# Mutating an antibody Fv against SKP1-like protein 1B

The target is SKP1-like protein 1B from Cryptomeria japonica.

Target sequence: MAEERNVILLSSDNEQFHVEFEEALQMKYVKNVIKLQGDDKKFIKDSDSDRVLTVTNVSSSIFKKVIEYIRYHLEANKSNKPKEEVKNWDTQFVNVNEQILVNLLMAADFLDVSNLLDLLCQTVADKIKDLSPEQIRERFNIKNDFTPEEEDQIRREIQWAFD

Starting Fv, with heavy (HC) and light (LC) chains each numbered sequentially: VH: QVQLVQSGGEVKKPGASVKVSCKASGYAVEYFPLSWVRQAPGQGLEWMGWIILHKGGTNYEQKFQGRVTMTTDTSTGTAYMELRSLTSDDTAVYYCARLNFLVIRDPDTEPEDVWGQGTTVTVSS VL: DIQLTQSPDSLAVSLGERATINCKSSQSLSVLDGEINLLAWYQQKPGQPPKLLIYWGSNRASGVPDRFSGSGSGTDFTLTISSLQAEDVAVYYCQQYYNNTVTFGGGTKVDIK

Folding the sequences together gives this model.
Amino acid sequence: MAEERNVILLSSDNEQFHVEFEEALQMKYVKNVIKLQGDDKKFIKDSDSDRVLTVTNVSSSIFKKVIEYIRYHLEANKSNKPKEEVKNWDTQFVNVNEQILVNLLMAADFLDVSNLLDLLCQTVADKIKDLSPEQIRERFNIKNDFTPEEEDQIRREIQWAFD
Amino acid sequence: QVQLVQSGGEVKKPGASVKVSCKASGYAVEYFPLSWVRQAPGQGLEWMGWIILHKGGTNYEQKFQGRVTMTTDTSTGTAYMELRSLTSDDTAVYYCARLNFLVIRDPDTEPEDVWGQGTTVTVSS
Amino acid sequence: DIQLTQSPDSLAVSLGERATINCKSSQSLSVLDGEINLLAWYQQKPGQPPKLLIYWGSNRASGVPDRFSGSGSGTDFTLTISSLQAEDVAVYYCQQYYNNTVTFGGGTKVDIK
């Protein structure tokens, strides 16, 4: 019954994303936020309203891409799509500029979407495997919206590429 | 039930740093933000920032960026707030609080807040 | 950077009379096409942490007496205590959580006249 309700997710810029409960649960961050709110509370408000959750640190443009990935992979699993077809789709999905790629990586890490994070980490690793640390900083150090905290997070996620 | 227990009060000299701890007891609280809020004597509430124990993501209020660092020890469920370069204006009670703003509407539950007992930091020469 | 301005700074009201506290936001706090406003009201008594009274602009938290109500939308919000009781002597704060940050209003001290 609670699992039949849709979830409304608000991006960091407060855009609405209406997702099915099954789709929301592919983001373990969302799954665990929902779980933490429901267990020991004694009052339950009976309402037709869907759950509304805020997703911090993920803009609407990036969140749209995360949802696209989740929806494709849920459908691909349900219809037993061939592995080659799924791999080709993933290749096209990550064919984006480096800034979008880093933003997606940060979002997948925060939302704990394991398969997407693995894909993005491998994609970044493939792009930088022959670059020096200076070349990596230059290529990914674009004047933009990264805070010092976001830069530190990116460093932690790709640190293995330097070892 | 979640409880937030803070470290004891401290007296510091100007220019020093202070690090206040906040330990969650009971259920582990990895995925909700823990805010730090301070209140100078006779003054209002001032939000300093939050940290989410999962992945250590932070968001600092602009006034405190560069002076505050929030960290976690996930093995103990403890959050830390360090404020550097103290002045007498930093004399306050410092609270950690679970402010449940990630869940805006849930038909099965309502938001609830949990506050630590507060930690008094006095900065005097 | 969202600013909240509370008025008045202090208020003296006779027992059983209405107290009205205003909170103005520098920008709209509405989400879901105006259905929800990301504004809360807190009560703080001396020596205690704040206590949540109102969430989402107008919803009373569990255990909060019916005499407390929140109203308004967008940028203008009101906390009303319909019949002031002795235990309502406190400082009241509005709080926003619209842009993944938290801002408190400056507070309104409510006393019995």

All structures and binding outcomes here are computational predictions, not assay results.

## CDR-H1 and neighbouring loops

With HC Ala28Lys, the first design is predicted to bind about as tightly as the starting Fv, which remains the working design. Alanine only grazes target Leu36, whereas the longer lysine rests against it, to no evident benefit.

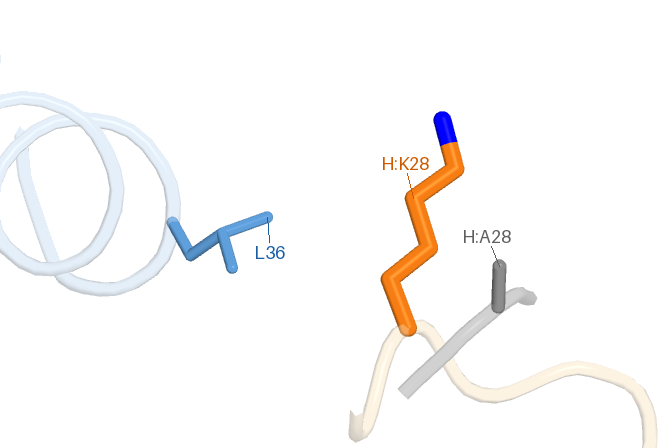
HC Ala28Lys beside target Leu36, with the old binder overlaid on the new pose (old side chain gray, new orange, target residues blue). Only one of the repeated predictions is pictured each time, with dashes for its possible hydrogen bonds; the description keeps to bonds found in a majority of the models.

As for HC Asp106Gly with LC Val31Ile, predicted binding is again level, and neither is kept. Glycine gives up the salt bridge to target Arg51, while isoleucine holds target Asn14 but leaves Leu10. The salt bridge may therefore be dispensable.

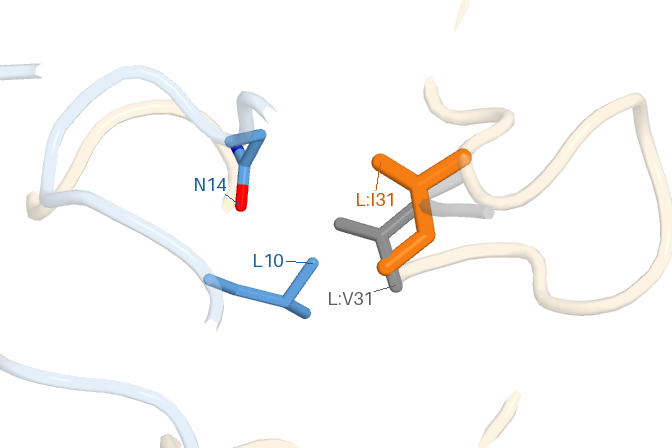
LC Val31Ile with target Leu10 and Asn14.

The HC Tyr31His and Pro107Tyr variant is expected to lose much affinity. Histidine retains tyrosine's contacts with target Tyr29, Asn32, Val33 and Leu36, and position 107 remains peripheral. The pose shifts and HC Asp106 leaves target Arg51, but these contacts do not explain so large a loss.

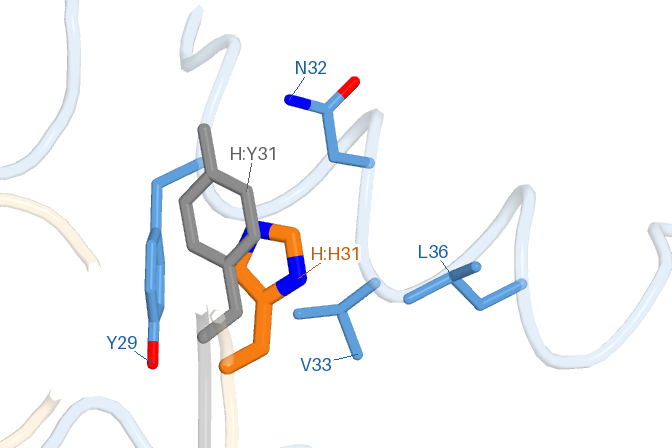
HC Tyr31His with target Tyr29, Asn32, Val33 and Leu36, the old binder overlaid on the new pose.

HC Tyr31Phe: no real change in predicted binding, so tyrosine stays. Phenylalanine loses target Leu36 but still covers Tyr29, Asn32 and Val33, and its backbone hydrogen-bonds to target Tyr29. The hydroxyl seems unnecessary on this helical patch.

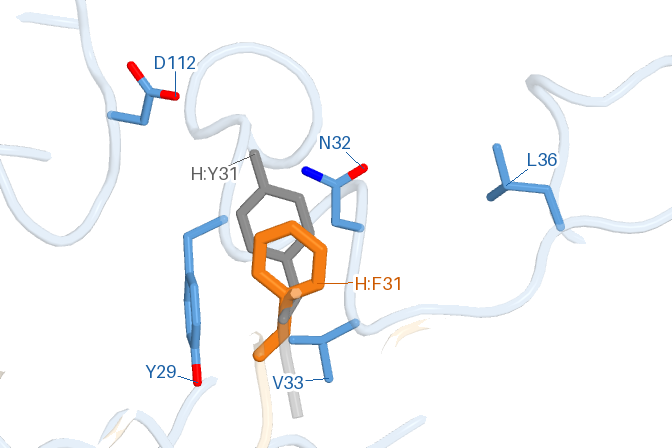
HC Tyr31Phe among target Tyr29, Asn32, Val33 and Leu36.

## CDR-H3 and the light-chain loops

With HC Leu102Asp and LC Tyr98Thr, the modelled binder holds the target less tightly. Leucine lies against target Thr54 and pairs with its backbone, while aspartate scarcely reaches it. The shorter threonine likewise withdraws from target Asn14. A carboxylate beside this strand may be costly to desolvate, though neither mutation is tested alone.

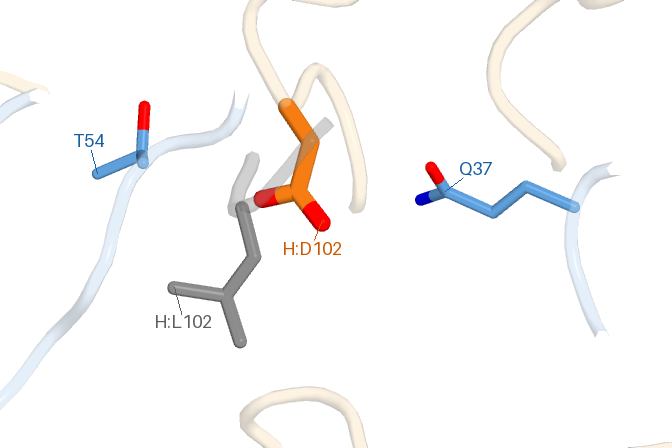
HC Leu102Asp near target Gln37 and Thr54, the old binder overlaid on the new pose.

For HC Asp106Ser with LC Leu32Lys, the prediction is also looser binding. Serine loses target Arg51. Lysine forms a salt bridge with target Asp50 and keeps Ile8, but abandons leucine's contacts with Gln16 and Val52. The pose shifts, pulling LC Val31 off target Leu10 and Asn14. Since Asp106Gly is tolerated, disturbed light-chain packing is the likelier cause.

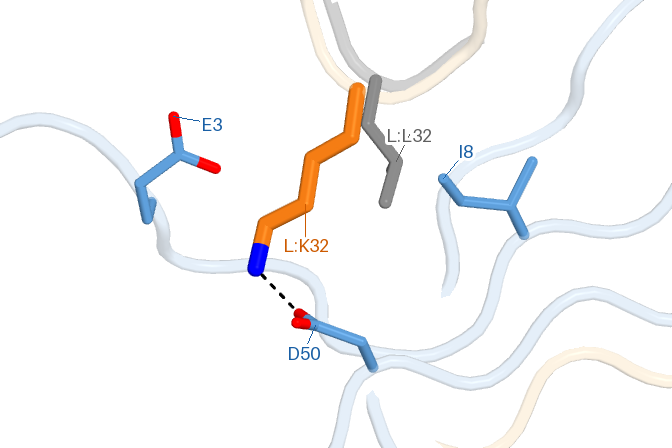
LC Leu32Lys with target Ile8 and Asp50, the old binder overlaid on the new pose.

The HC Val103Leu and Thr109Asp variant is predicted to match the working design and is not adopted. Leucine loosens valine's fit against target Gln37 and Leu53, aspartate loses threonine's hydrogen bond to the Gln37 backbone, and the bridge to target Arg51 disappears. None of these contacts appears essential.

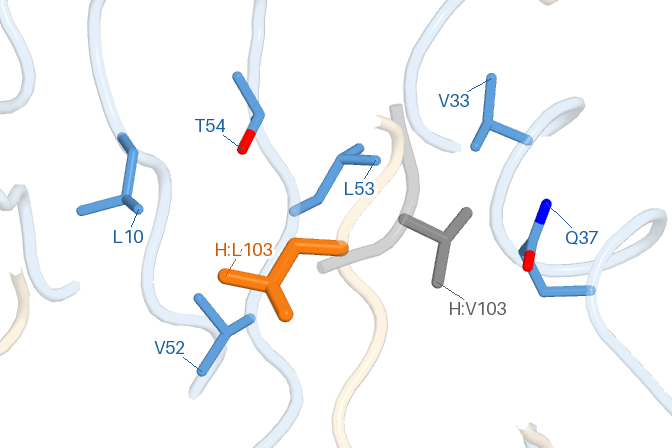
HC Val103Leu near target Gln37, Val52 and Leu53.

LC Val31Asn: a far worse binder by prediction. Valine packs against Leu10 and Asn14 on the target's strands, and asparagine offers only a hydrogen bond to Asn14. Isoleucine also loses Leu10 yet is tolerated, which suggests that what matters is a nonpolar side chain seated here.

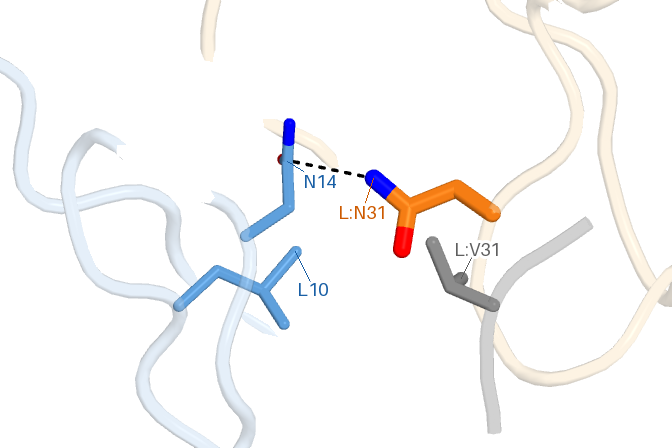
LC Val31Asn with target Leu10 and Asn14.

With HC Ile104Tyr, computed binding is about as tight as before, and isoleucine is retained. Tyrosine leaves target Leu10 and Val52, including the backbone hydrogen bond to Val52, and settles against Gln37. New contacts elsewhere, such as HC His54 with target Phe110, may compensate.

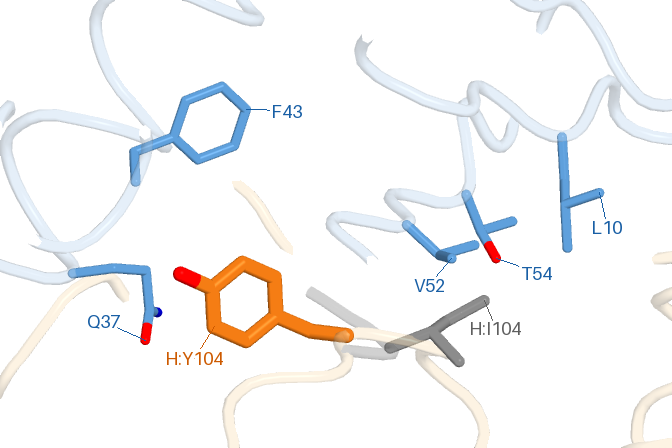
HC Ile104Tyr among target Leu10, Gln37 and Val52.

## HC position 31 and the flanks of CDR-H3

Combining HC Tyr31Leu, Leu102Ile and Thr109Ala with LC Tyr98Val gives predicted binding much like that of the working design, which stands. Leu31 covers target Tyr29, Asn32 and Val33, so an aromatic ring seems optional. The other mutations weaken or remove contacts with target Thr54, Gln37 and Asn14, respectively. The pose shifts, and new packing on target Thr56, Asn57 and Phe110 may offset these losses.

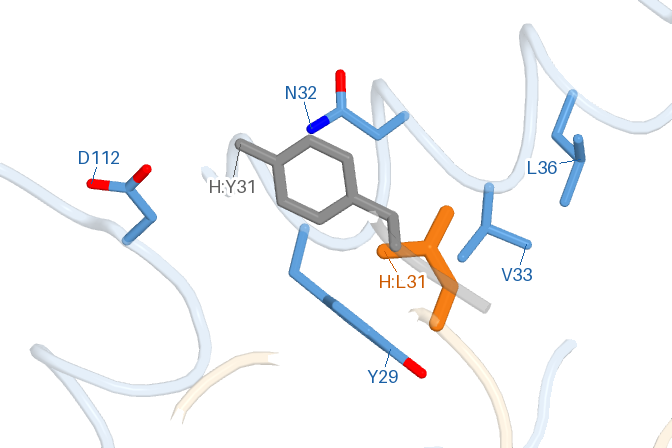
HC Tyr31Leu among target Tyr29, Asn32, Val33 and Leu36.

The variant carrying HC Tyr31Met, Leu102His, Asp108Phe and Glu110Trp is expected to lose a great deal of affinity. It alters the residues facing the target's Tyr29 patch and Thr54, and replaces acids that lack stable contacts with bulky aromatics. No reliable pose emerges, so the cause cannot be located.

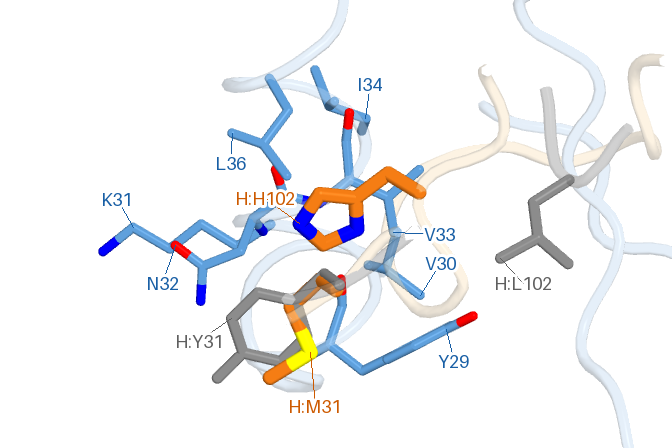
HC Tyr31Met and Leu102His laid onto the earlier design's pose, with target Tyr29, Asn32, Val33 and Leu36.

HC Arg98Phe with Asp108Phe: a worse predicted binder. Position 98 loses a faint contact with target Gln37, while Phe108 gains packing on target Arg51. The contacts do not account for the decline, although replacing charged residues with aromatics could alter the shape of CDR-H3.

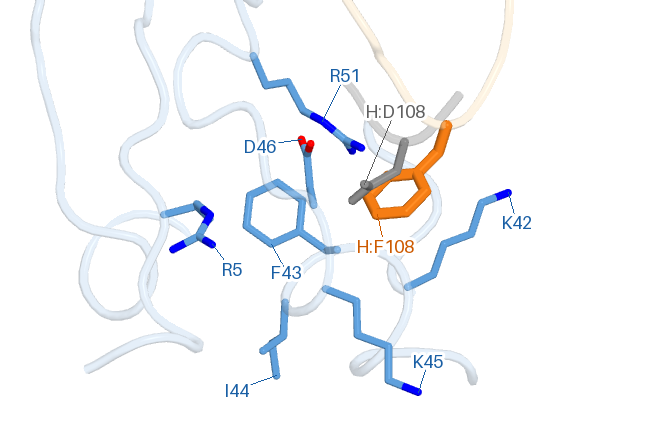
HC Asp108Phe near target Ile44, Asp46 and Arg51.

## CDR-H2 and CDR-H3

With HC Gly57Asn, the Fv is predicted to bind more tightly and becomes the working design. Glycine makes no lasting contact, whereas asparagine packs against target Phe110, as HC His54 now does too. LC Asn100 also gains target Ser12 and a hydrogen bond to the Thr56 backbone. These secondary contacts also arise in neutral designs, so the added side chain beside the target's aromatic ring is the more plausible cause.

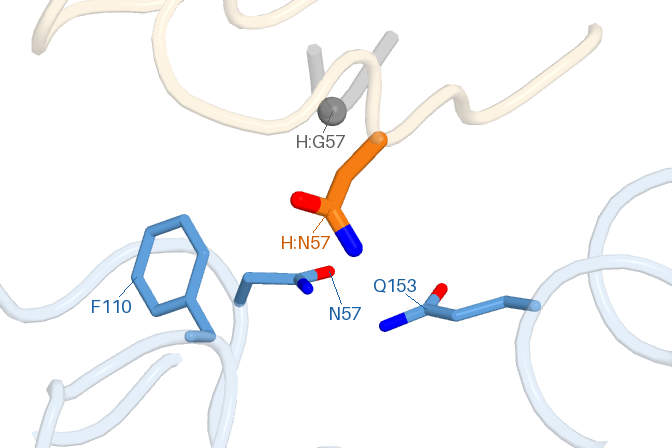
HC Gly57Asn with target Asn57, Phe110 and Gln153.

As for HC Ile52Met, Lys55Tyr and Ile104His with LC Asp33Asn, predicted binding is far looser than that of the new working design. Before mutation, Ile52 packs against target Phe110, Lys55 pairs with target Asp109, Ile104 bonds to the target's Val52 backbone, and Asp33 brushes target Gln16. Tyrosine cannot preserve the salt bridge, but without a dependable pose no single mutation can be blamed.

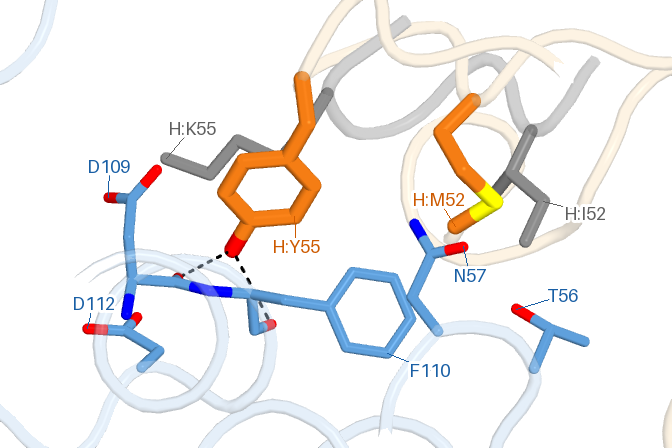
HC Lys55Tyr and Ile52Met near target Asp109, Phe110 and Asp112.

The design with HC Phe101Tyr, Val103Ser and Pro107Thr plus LC Tyr98Arg is also expected to lose much affinity. In the working design, Val103 pairs with the target's Thr54 backbone and Tyr98 lies on target Asn14, while Phe101 and Pro107 make little or no contact. Added polarity may unsettle these loops, but the pose is too uncertain to tell.

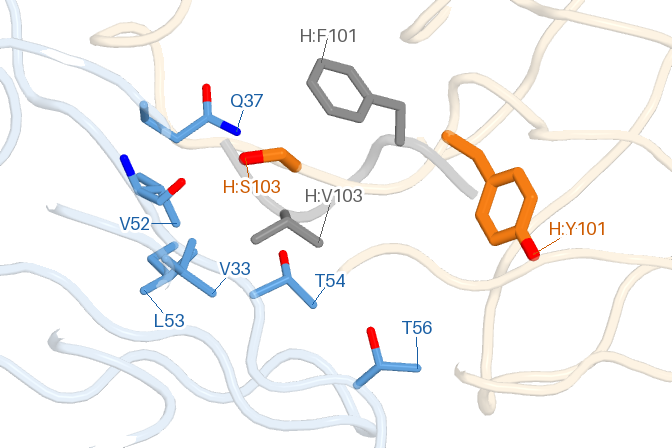
HC Val103Ser and Phe101Tyr laid onto the earlier design's pose, with target Val52, Leu53 and Thr54.

## CDR-H1 and the rim of CDR-H3

HC Ala28Lys with Phe101Leu: a better predicted binder, and both are carried forward. Where alanine makes no stable contact, lysine packs against target Asn32 and hydrogen-bonds to its backbone. Position 101 stays off the target, but HC Leu102, Ile104 and Asp108 gain packing on target Thr54, Leu53 and Lys35, respectively. Ala28Lys alone is neutral in the starting Fv, so the gain may depend on Leu101 reshaping CDR-H3 or on the Gly57Asn background.

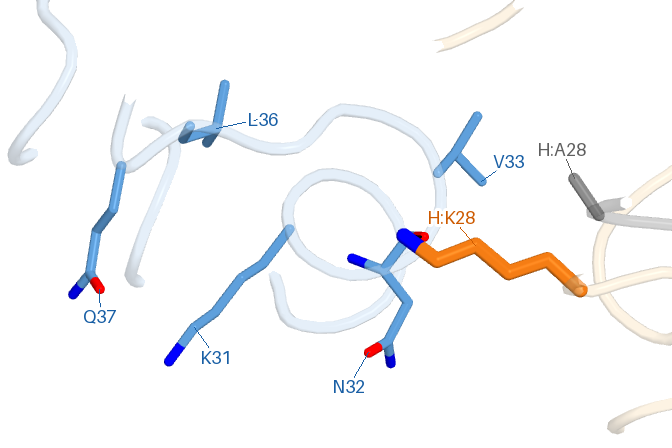
HC Ala28Lys near target Lys31, Asn32 and Leu36.

With HC Leu34Ile, Pro107Gly and Asp108Glu plus LC Asn100Gly, modelled binding tightens again, and all are kept. Position 34 remains out of contact, and Glu108 preserves the packing on target Lys35. Gly107 releases target Arg51, while LC Gly100 gives up the bond to target Thr56 and most contact with Ser12. HC Asp106 trades its Arg51 salt bridge for packing and a backbone hydrogen bond at target Lys35. Glycine's flexibility may allow this rearrangement, though no mutation is isolated.

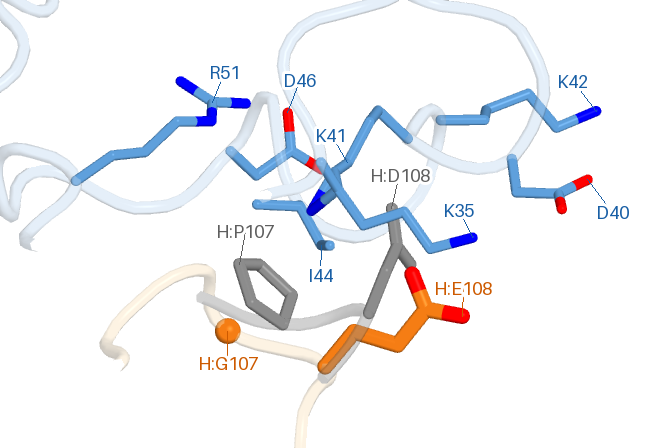
HC Asp108Glu and Pro107Gly near target Lys35, Ile44 and Arg51.

## The resulting interface

This last design is the best overall, with a confidently modelled interface and far stronger predicted binding than the starting Fv. It carries HC Ala28Lys, Leu34Ile, Gly57Asn, Phe101Leu, Pro107Gly and Asp108Glu, together with LC Asn100Gly.

Final sequence: VH: QVQLVQSGGEVKKPGASVKVSCKASGYKVEYFPISWVRQAPGQGLEWMGWIILHKGNTNYEQKFQGRVTMTTDTSTGTAYMELRSLTSDDTAVYYCARLNLLVIRDGETEPEDVWGQGTTVTVSS VL: DIQLTQSPDSLAVSLGERATINCKSSQSLSVLDGEINLLAWYQQKPGQPPKLLIYWGSNRASGVPDRFSGSGSGTDFTLTISSLQAEDVAVYYCQQYYNGTVTFGGGTKVDIK

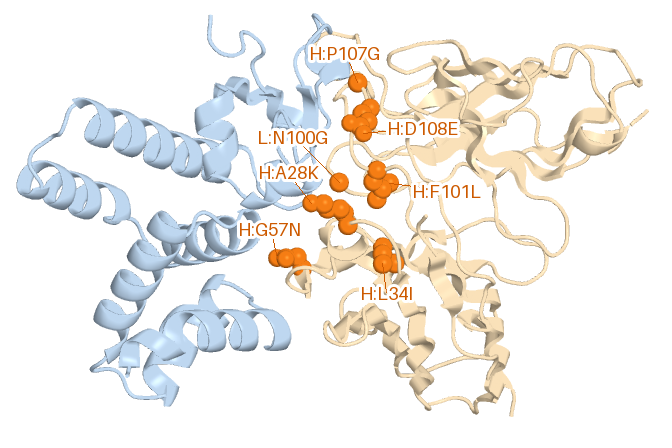
The final complex, with the target pale blue, the binder pale orange and the side chains that differ from the start as orange spheres.

Against the target's strands, the predictions favor nonpolar residues at HC 102 to 104, with the backbones of HC Val103 and Arg105 pairing with target Thr54 and Val52. Alongside, they favor valine or isoleucine at LC 31 against target Asn14, and leucine at LC 32 against target Ile8, Gln16 and Val52.

On the helix bearing target Tyr29, Asn32 and Val33, tyrosine, phenylalanine or leucine suits HC 31, and lysine at HC 28 can reach Asn32. Around target Asp109 and Phe110, the favored designs retain HC Ile52 and Lys55 and carry asparagine at HC 57, although its direct contact does not persist in the final model. Acidic HC 106 and 108 lie against target Lys35 on either side of a glycine, and the Arg51 salt bridge appears expendable.

The clearest mutation to avoid is asparagine at LC 31. Less certainly, because they occur only in combinations, the predictions disfavor charge at LC 32, polar residues at HC 102 and 103, and bulky aromatics at HC 107 and 108.